Antibody variants against thiamine biosynthesis protein ThiS

The target is thiamine biosynthesis protein ThiS from Actinomycetes: MNVTVNGKDVELDGNATVATLLDTLGFPDKGVAVALDWAVLPRSEWDRELPDGAKVEVVTAVQGG

The starting antibody Fv, with its heavy chain (HC) and light chain (LC) each numbered sequentially, is: VH: QVQLVQSGAEVKKPGASVKVSCKAFGYTFTDNLMHWVRQAPGQGLEWVGWINPNSGHTRYAQKFQGRVTMTRDTSISTAYMELSRLRSDDTAVYYCARPANIFEWYLDSWGQGTMVTVSS VL: DIQMTQSPSSVSASVGDRVTIACQASQYIGNDLNWYQQRPGKAPQLLIYAASNLHSGVPSRFSGSGSGTDFTLTINSLQPEDFATYYCQQDMRFPFTFGGGTKLEIK

Computed backbone of the complex, before any changes:
Amino acid sequence: MNVTVNGKDVELDGNATVATLLDTLGFPDKGVAVALDWAVLPRSEWDRELPDGAKVEVVTAVQGG
Amino acid sequence: QVQLVQSGAEVKKPGASVKVSCKAFGYTFTDNLMHWVRQAPGQGLEWVGWINPNSGHTRYAQKFQGRVTMTRDTSISTAYMELSRLRSDDTAVYYCARPANIFEWYLDSWGQGTMVTVSS
Amino acid sequence: DIQMTQSPSSVSASVGDRVTIACQASQYIGNDLNWYQQRPGKAPQLLIYAASNLHSGVPSRFSGSGSGTDFTLTINSLQPEDFATYYCQQDMRFPFTFGGGTKLEIK
Repeated sequence: MNVTVNGKDVELDGNATVATLLDTLGFPDKGVAVALDWAVLPRSEWDRELPDGAKVEVVTAVQGG
Repeated sequence: QVQLVQSGAEVKKPGASVKVSCKAFGYTFTDNLMHWVRQAPGQGLEWVGWINPNSGHTRYAQKFQGRVTMTRDTSISTAYMELSRLRSDDTAVYYCARPANIFEWYLDSWGQGTMVTVSS
Repeated sequence: DIQMTQSPSSVSASVGDRVTIACQASQYIGNDLNWYQQRPGKAPQLLIYAASNLHSGVPSRFSGSGSGTDFTLTINSLQPEDFATYYCQQDMRFPFTFGGGTKLEIK
């Protein structure tokens, strides 16, 4: 599947989740916040499968990051 | 100060394997990706792939898929790149490099390079 | 893969000259273009990221411009240490790809 992460095009394995995306791209699993298609995605939903063509934003959850 | 120190030059025959090491200093090794880039003599730069040192997950350029293996040892802050079934056009300087931060992919710190010579 | 085409492949210039190096991407890459300098026998060094941002410690005589597919590195008032090879590189999508390089030689 193909997604956009912080404006970058990324090819992922089928059935990828936010959790596997963070790990694959080297993001920490703590201290970050995730938005999916312009909506904040709570941590409890990070194990759900990403839709193909998803637009994902990953930012620091700490001020100034 | 971030510093990446690579293993010494290698001379190999076609069909052999080579394993290059890259020891990281001056930052938390598991907090950032480690990239590998190569340069054949007199030629340009070619991205080989990366490893996430925290998880061990890797991404390789398609050209190297099936021949390259990137690993790490977090206890000594060292990344490795192994290239198998070497052929003469694998002769190159191999660099490890680190991106500026976890959100960006431009490479602001580079190792000194490791020359790998494959001679028939 | 996104192909990166640099021109010229080499240029001869004198200290004090202004030099312009072009880089073209085969597909849209926004501003996800980086420039590296490589002096002979040395590892590459980052000059410019995101098309136009000078990396820390890079002299202001270096500048980058462009977006989309067409990009330019400009060096104003060349210094002796600027004689090197310059590479553009896209980091929008895998695999990351570099231009073929532009060798800047002393005239």

All structures, and all verdicts on whether an edit helps, harms or preserves binding, are computed rather than measured.

The first variant carries HC Trp105→Asp in the CDR-H3 loop, where the tryptophan lies against target Lys8. It ranks far lower than the parent, meaning the best design so far, here the starting Fv. The variant cannot be placed reliably on the target, so its contacts are unknown. An aspartate might pair with a lysine, but it probably cannot replace the broad ring that covers the lysine's hydrocarbon stem.

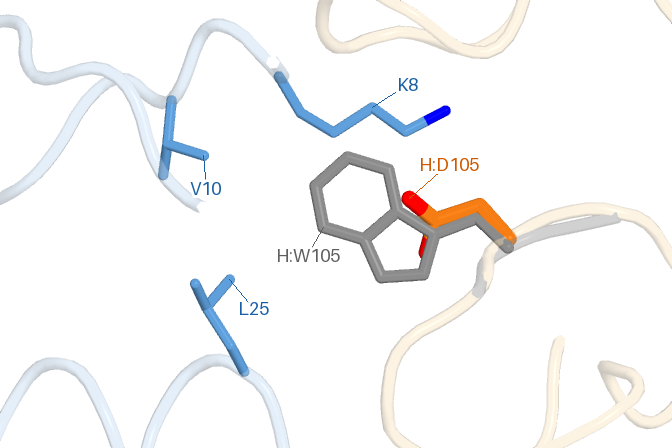
HC Trp105→Asp is laid onto the parent's pose near target Lys8, Val10 and Leu25, with the old side chain gray, the new one orange and target residues blue. These views use one predicted model apiece and draw its polar contacts as dashes; a bond that most other predictions lack is treated as absent in the text.

LC Asp91→Phe changes a CDR-L3 residue that forms both a salt bridge and a backbone hydrogen bond with target Lys8. Predicted affinity decreases sharply, and the modelled complex becomes uncertain. A likely cause is that the lysine's positive tip loses a charged partner and faces a bulky nonpolar ring instead.

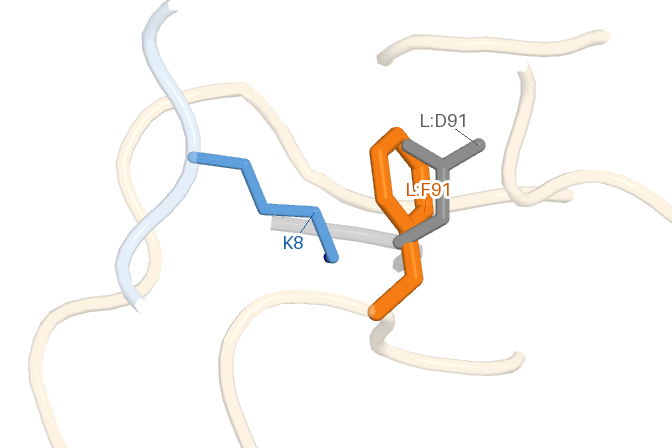
LC Asp91→Phe is shown beside target Lys8.

LC Asp91→Thr puts a small polar residue in place of the same partner of target Lys8. This edit is predicted to weaken binding greatly. No dependable structure emerges, but threonine is close to aspartate in size, which suggests that bulk alone does not explain the phenylalanine result.

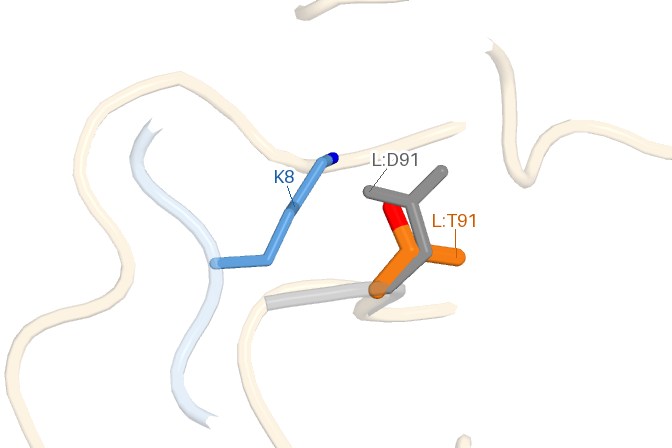
LC Asp91→Thr is superimposed on the parent's pose next to target Lys8.

With LC Asp91→Gln, the carboxylate that pairs with target Lys8 becomes a longer, neutral amide. The variant ranks far below the parent, and its position on the target is unresolved. Glutamine can form hydrogen bonds, so the simplest reading of these three replacements is that the negative charge matters.

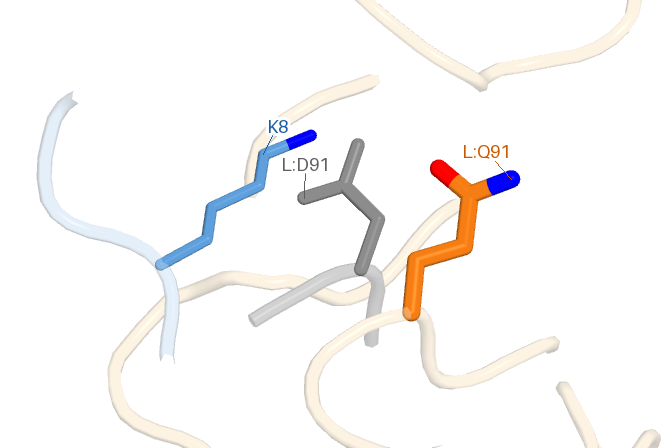
LC Asp91→Gln appears with target Lys8.

In CDR-H2, HC His57→Tyr replaces a histidine that rests against target Asp23 and hydrogen bonds to it. A large decrease in predicted affinity follows. There is no trustworthy model of the new contacts, though tyrosine may be too long to use the space and bonding geometry that suit histidine.

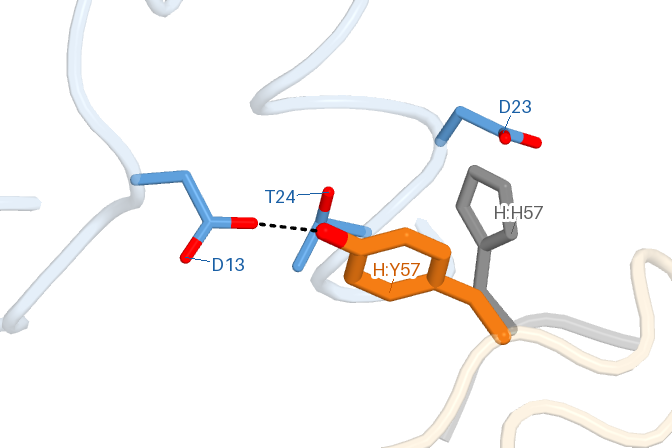
HC His57→Tyr is drawn with target Asp13, Asp23 and Thr24.

LC Asp32→Tyr alters CDR-L1, where the aspartate lies alongside target Lys8 and gives it another salt bridge. Binding is predicted to weaken substantially, and the variant has no reliable placement. By inference, the lysine is best served by two acidic neighbors, and an aromatic ring is a poor substitute for either.

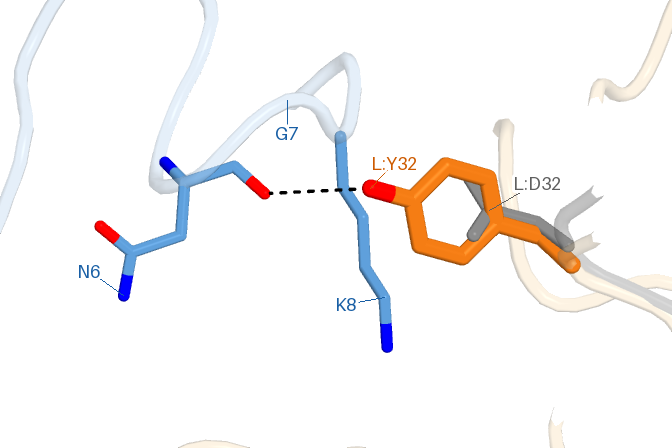
LC Asp32→Tyr is shown near target Asn6, Gly7 and Lys8.

HC Phe103→Lys exchanges a CDR-H3 ring that sits against target Phe27, Val58, Val59 and Thr60. The variant ranks lower, so the starting Fv remains the parent. Its contacts cannot be assigned with confidence, but this largely nonpolar patch would probably offer a charged amine little in return for shedding water.

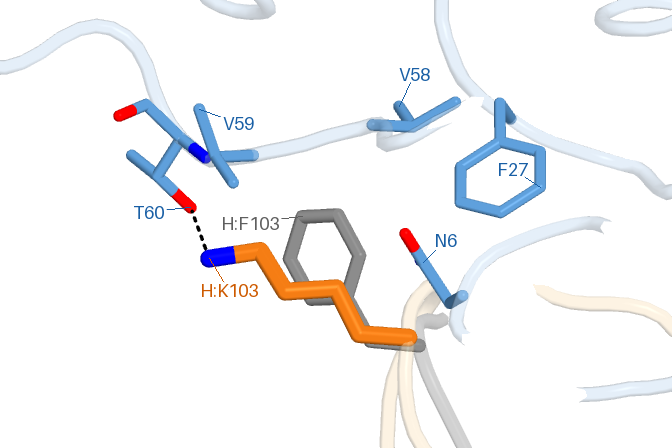
HC Phe103→Lys appears among target Asn6, Phe27, Val58, Val59 and Thr60.

HC Asn54→Lys changes a CDR-H2 residue with no consistent contact with the target. Predicted affinity increases, and this variant becomes the parent. The lysine only grazes target Pro28. Nearby, HC Trp50 shifts from target Leu25 to Thr24, and HC Trp105 gains target Val10, while HC Leu33 loses target Gly26 and HC Ser55 loses its hydrogen bond to target Asp23. These mixed changes do not clearly explain the gain, although added positive charge may suit a target that is acidic overall.

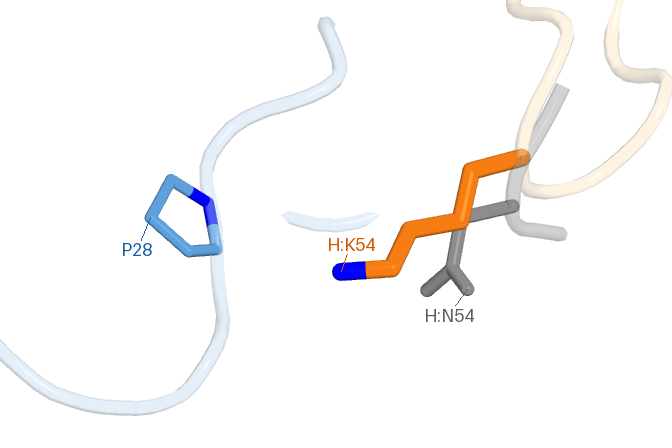
HC Asn54→Lys is shown with target Pro28.

LC Met92→Lys edits a CDR-L3 residue that touches target Asp9 and shares a backbone-to-backbone hydrogen bond with it. The edit is predicted to strengthen binding and is carried forward with HC Lys54. The new lysine keeps both contacts and adds a hydrogen bond to the backbone of target Gly7. Lysine resembles methionine in its long, flexible stem but ends in a hydrogen bond donor, which plausibly accounts for the benefit.

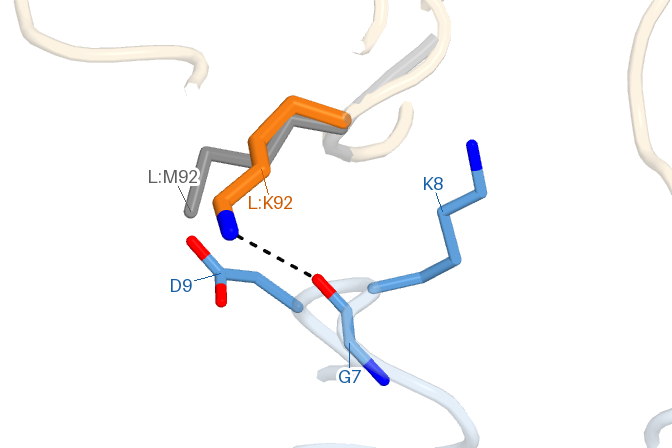
LC Met92→Lys is drawn beside target Gly7, Lys8 and Asp9.

In CDR-H3, HC Ile102→Pro replaces a side chain that contacts target Phe27 and Pro28 in the parent. This variant ranks higher and takes over as the parent. The proline retains only the Pro28 contact, but neighboring HC Phe103 now also reaches target Pro28 and Val32, and HC Trp50 regains target Leu25. Proline restricts the backbone, so it may hold the loop in a shape that seats the adjacent ring more fully.

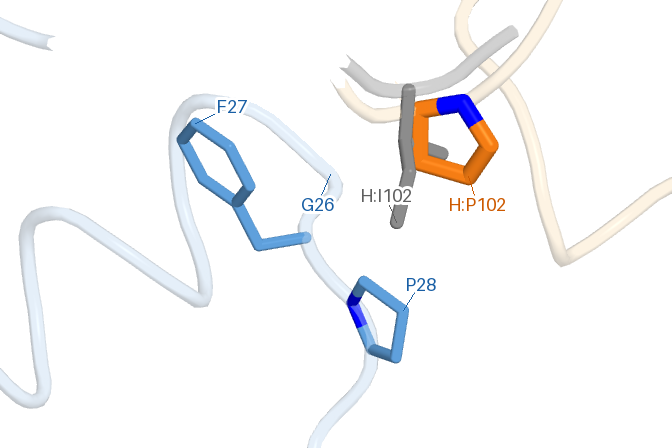
HC Ile102→Pro appears with target Gly26, Phe27 and Pro28.

LC Asp91→Ala trims to a methyl group the side chain of the residue that holds target Lys8 by a salt bridge and a backbone hydrogen bond. Predicted affinity decreases, and the aspartate stays. Alanine makes only marginal contact with the lysine. Since such a small residue is unlikely to clash, lost charge is again the probable cause. The drop is less severe than for the other edits here, but the parent differs, so alanine is not necessarily better tolerated.

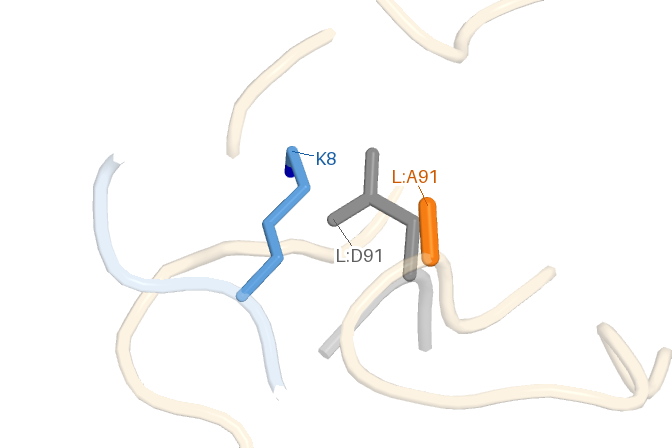
LC Asp91→Ala is shown next to target Lys8.

HC Phe103→Trp enlarges the ring that now meets target Phe27, Pro28, Val32, Val58 and Val59. The variant ranks about level with the parent, which keeps its phenylalanine. Tryptophan covers much the same patch, trading target Val59 for Thr60 and adding a hydrogen bond to the backbone of target Val58. Meanwhile HC Pro102 moves from target Pro28 to Gly26 and Phe27, and HC Trp50 loses target Leu25. The patch seems to accept either aromatic residue, with gains and losses perhaps cancelling.

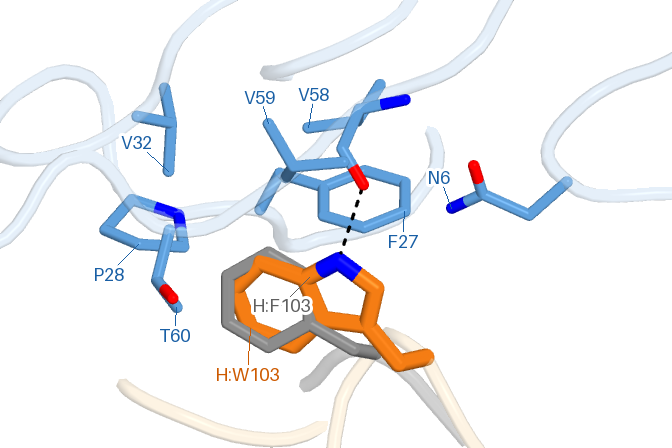
HC Phe103→Trp is drawn among target Asn6, Phe27, Pro28, Val32, Val58, Val59 and Thr60.

LC Lys92→Ser shortens the residue that leans on target Asp9 and hydrogen bonds to the backbones of target Gly7 and Asp9. It is predicted to weaken binding and is not kept. Of those contacts, serine preserves only the backbone bond to Asp9. Elsewhere, HC Asn52 and Ser55 gain hydrogen bonds to target Asp23, HC Trp105 swaps target Val10 for Leu25, and HC Trp50 loses target Thr24. Together with the methionine comparison, this suggests that the position benefits from both length and a polar, possibly positive, tip.

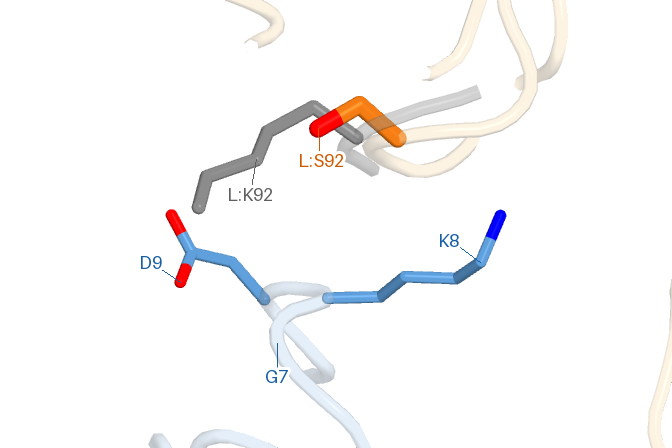
LC Lys92→Ser appears beside target Gly7, Lys8 and Asp9.

HC Asp31→Tyr changes a CDR-H1 residue that just brushes target Gly26. Predicted affinity is essentially unchanged, and the parent is retained. The tyrosine settles against target Pro28, but this contact, probably at the rim of the interface, seems to add little.

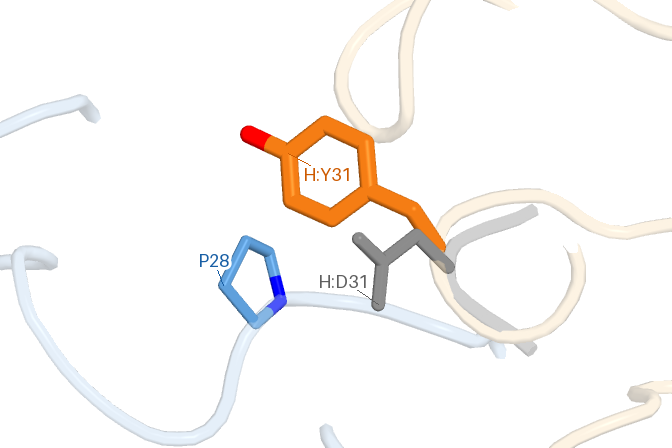
HC Asp31→Tyr is shown near target Pro28.

HC Phe103→Thr puts a small, branched side chain where the ring spans target Phe27, Pro28, Val32, Val58 and Val59. The variant ranks lower and is set aside. Threonine reaches only Phe27. LC Lys92 gains a salt bridge with target Asp9, while HC Trp50 loses target Thr24 and LC Asp91 loses its backbone hydrogen bond to target Lys8. Reduced coverage of the nonpolar patch is the likeliest cost, consistent with tryptophan being tolerated here and lysine being disfavored.

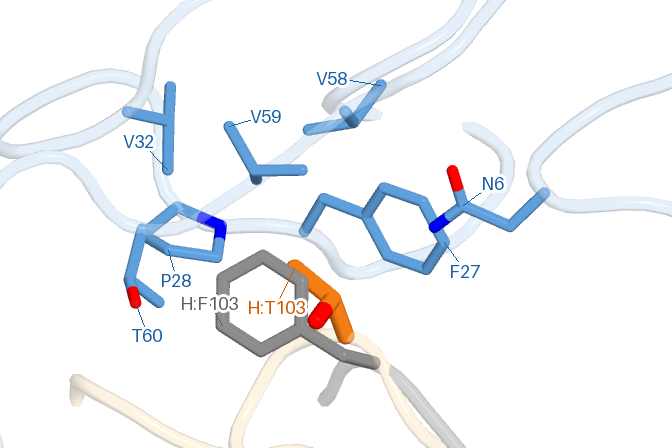
HC Phe103→Thr is drawn with target Asn6, Phe27, Pro28, Val32, Val58, Val59 and Thr60.

The best design overall carries HC Asn54→Lys + LC Met92→Lys + HC Ile102→Pro. It ranks far higher than the starting Fv, and its interface is predicted with confidence. Its sequence is: VH: QVQLVQSGAEVKKPGASVKVSCKAFGYTFTDNLMHWVRQAPGQGLEWVGWINPKSGHTRYAQKFQGRVTMTRDTSISTAYMELSRLRSDDTAVYYCARPANPFEWYLDSWGQGTMVTVSS VL: DIQMTQSPSSVSASVGDRVTIACQASQYIGNDLNWYQQRPGKAPQLLIYAASNLHSGVPSRFSGSGSGTDFTLTINSLQPEDFATYYCQQDKRFPFTFGGGTKLEIK

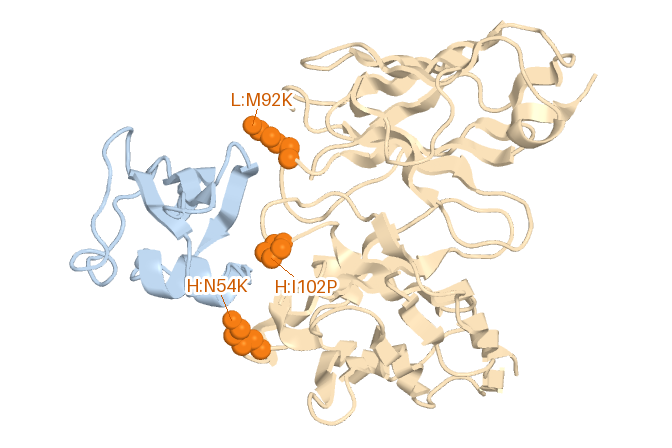
The whole final complex is shown with the target pale blue, the binder pale orange and the side chains that differ from the start as orange spheres.

The predictions favor a binder that surrounds target Lys8 with aspartates at LC 32 and LC 91 and a tryptophan at HC 105. Beside this cluster, they prefer a lysine at LC 92 that reaches the backbone of target Gly7, while LC Arg93 forms a salt bridge with target Asp9. The nonpolar patch around target Phe27, Val32 and Val58 is best matched by phenylalanine or tryptophan at HC 103, with proline preceding it at HC 102. Along the target's helical stretch from Asp23 to Leu25, HC Leu33, Trp50, Asn52 and His57 supply the modelled contacts, though only the histidine is tested by an edit. Lysine is favored over asparagine at nearby HC 54, for reasons that remain unclear.

The predictions argue against removing either acidic partner of target Lys8, replacing HC Trp105 with an acid, enlarging HC His57 to tyrosine, shortening LC Lys92, or putting a small or charged residue at HC 103.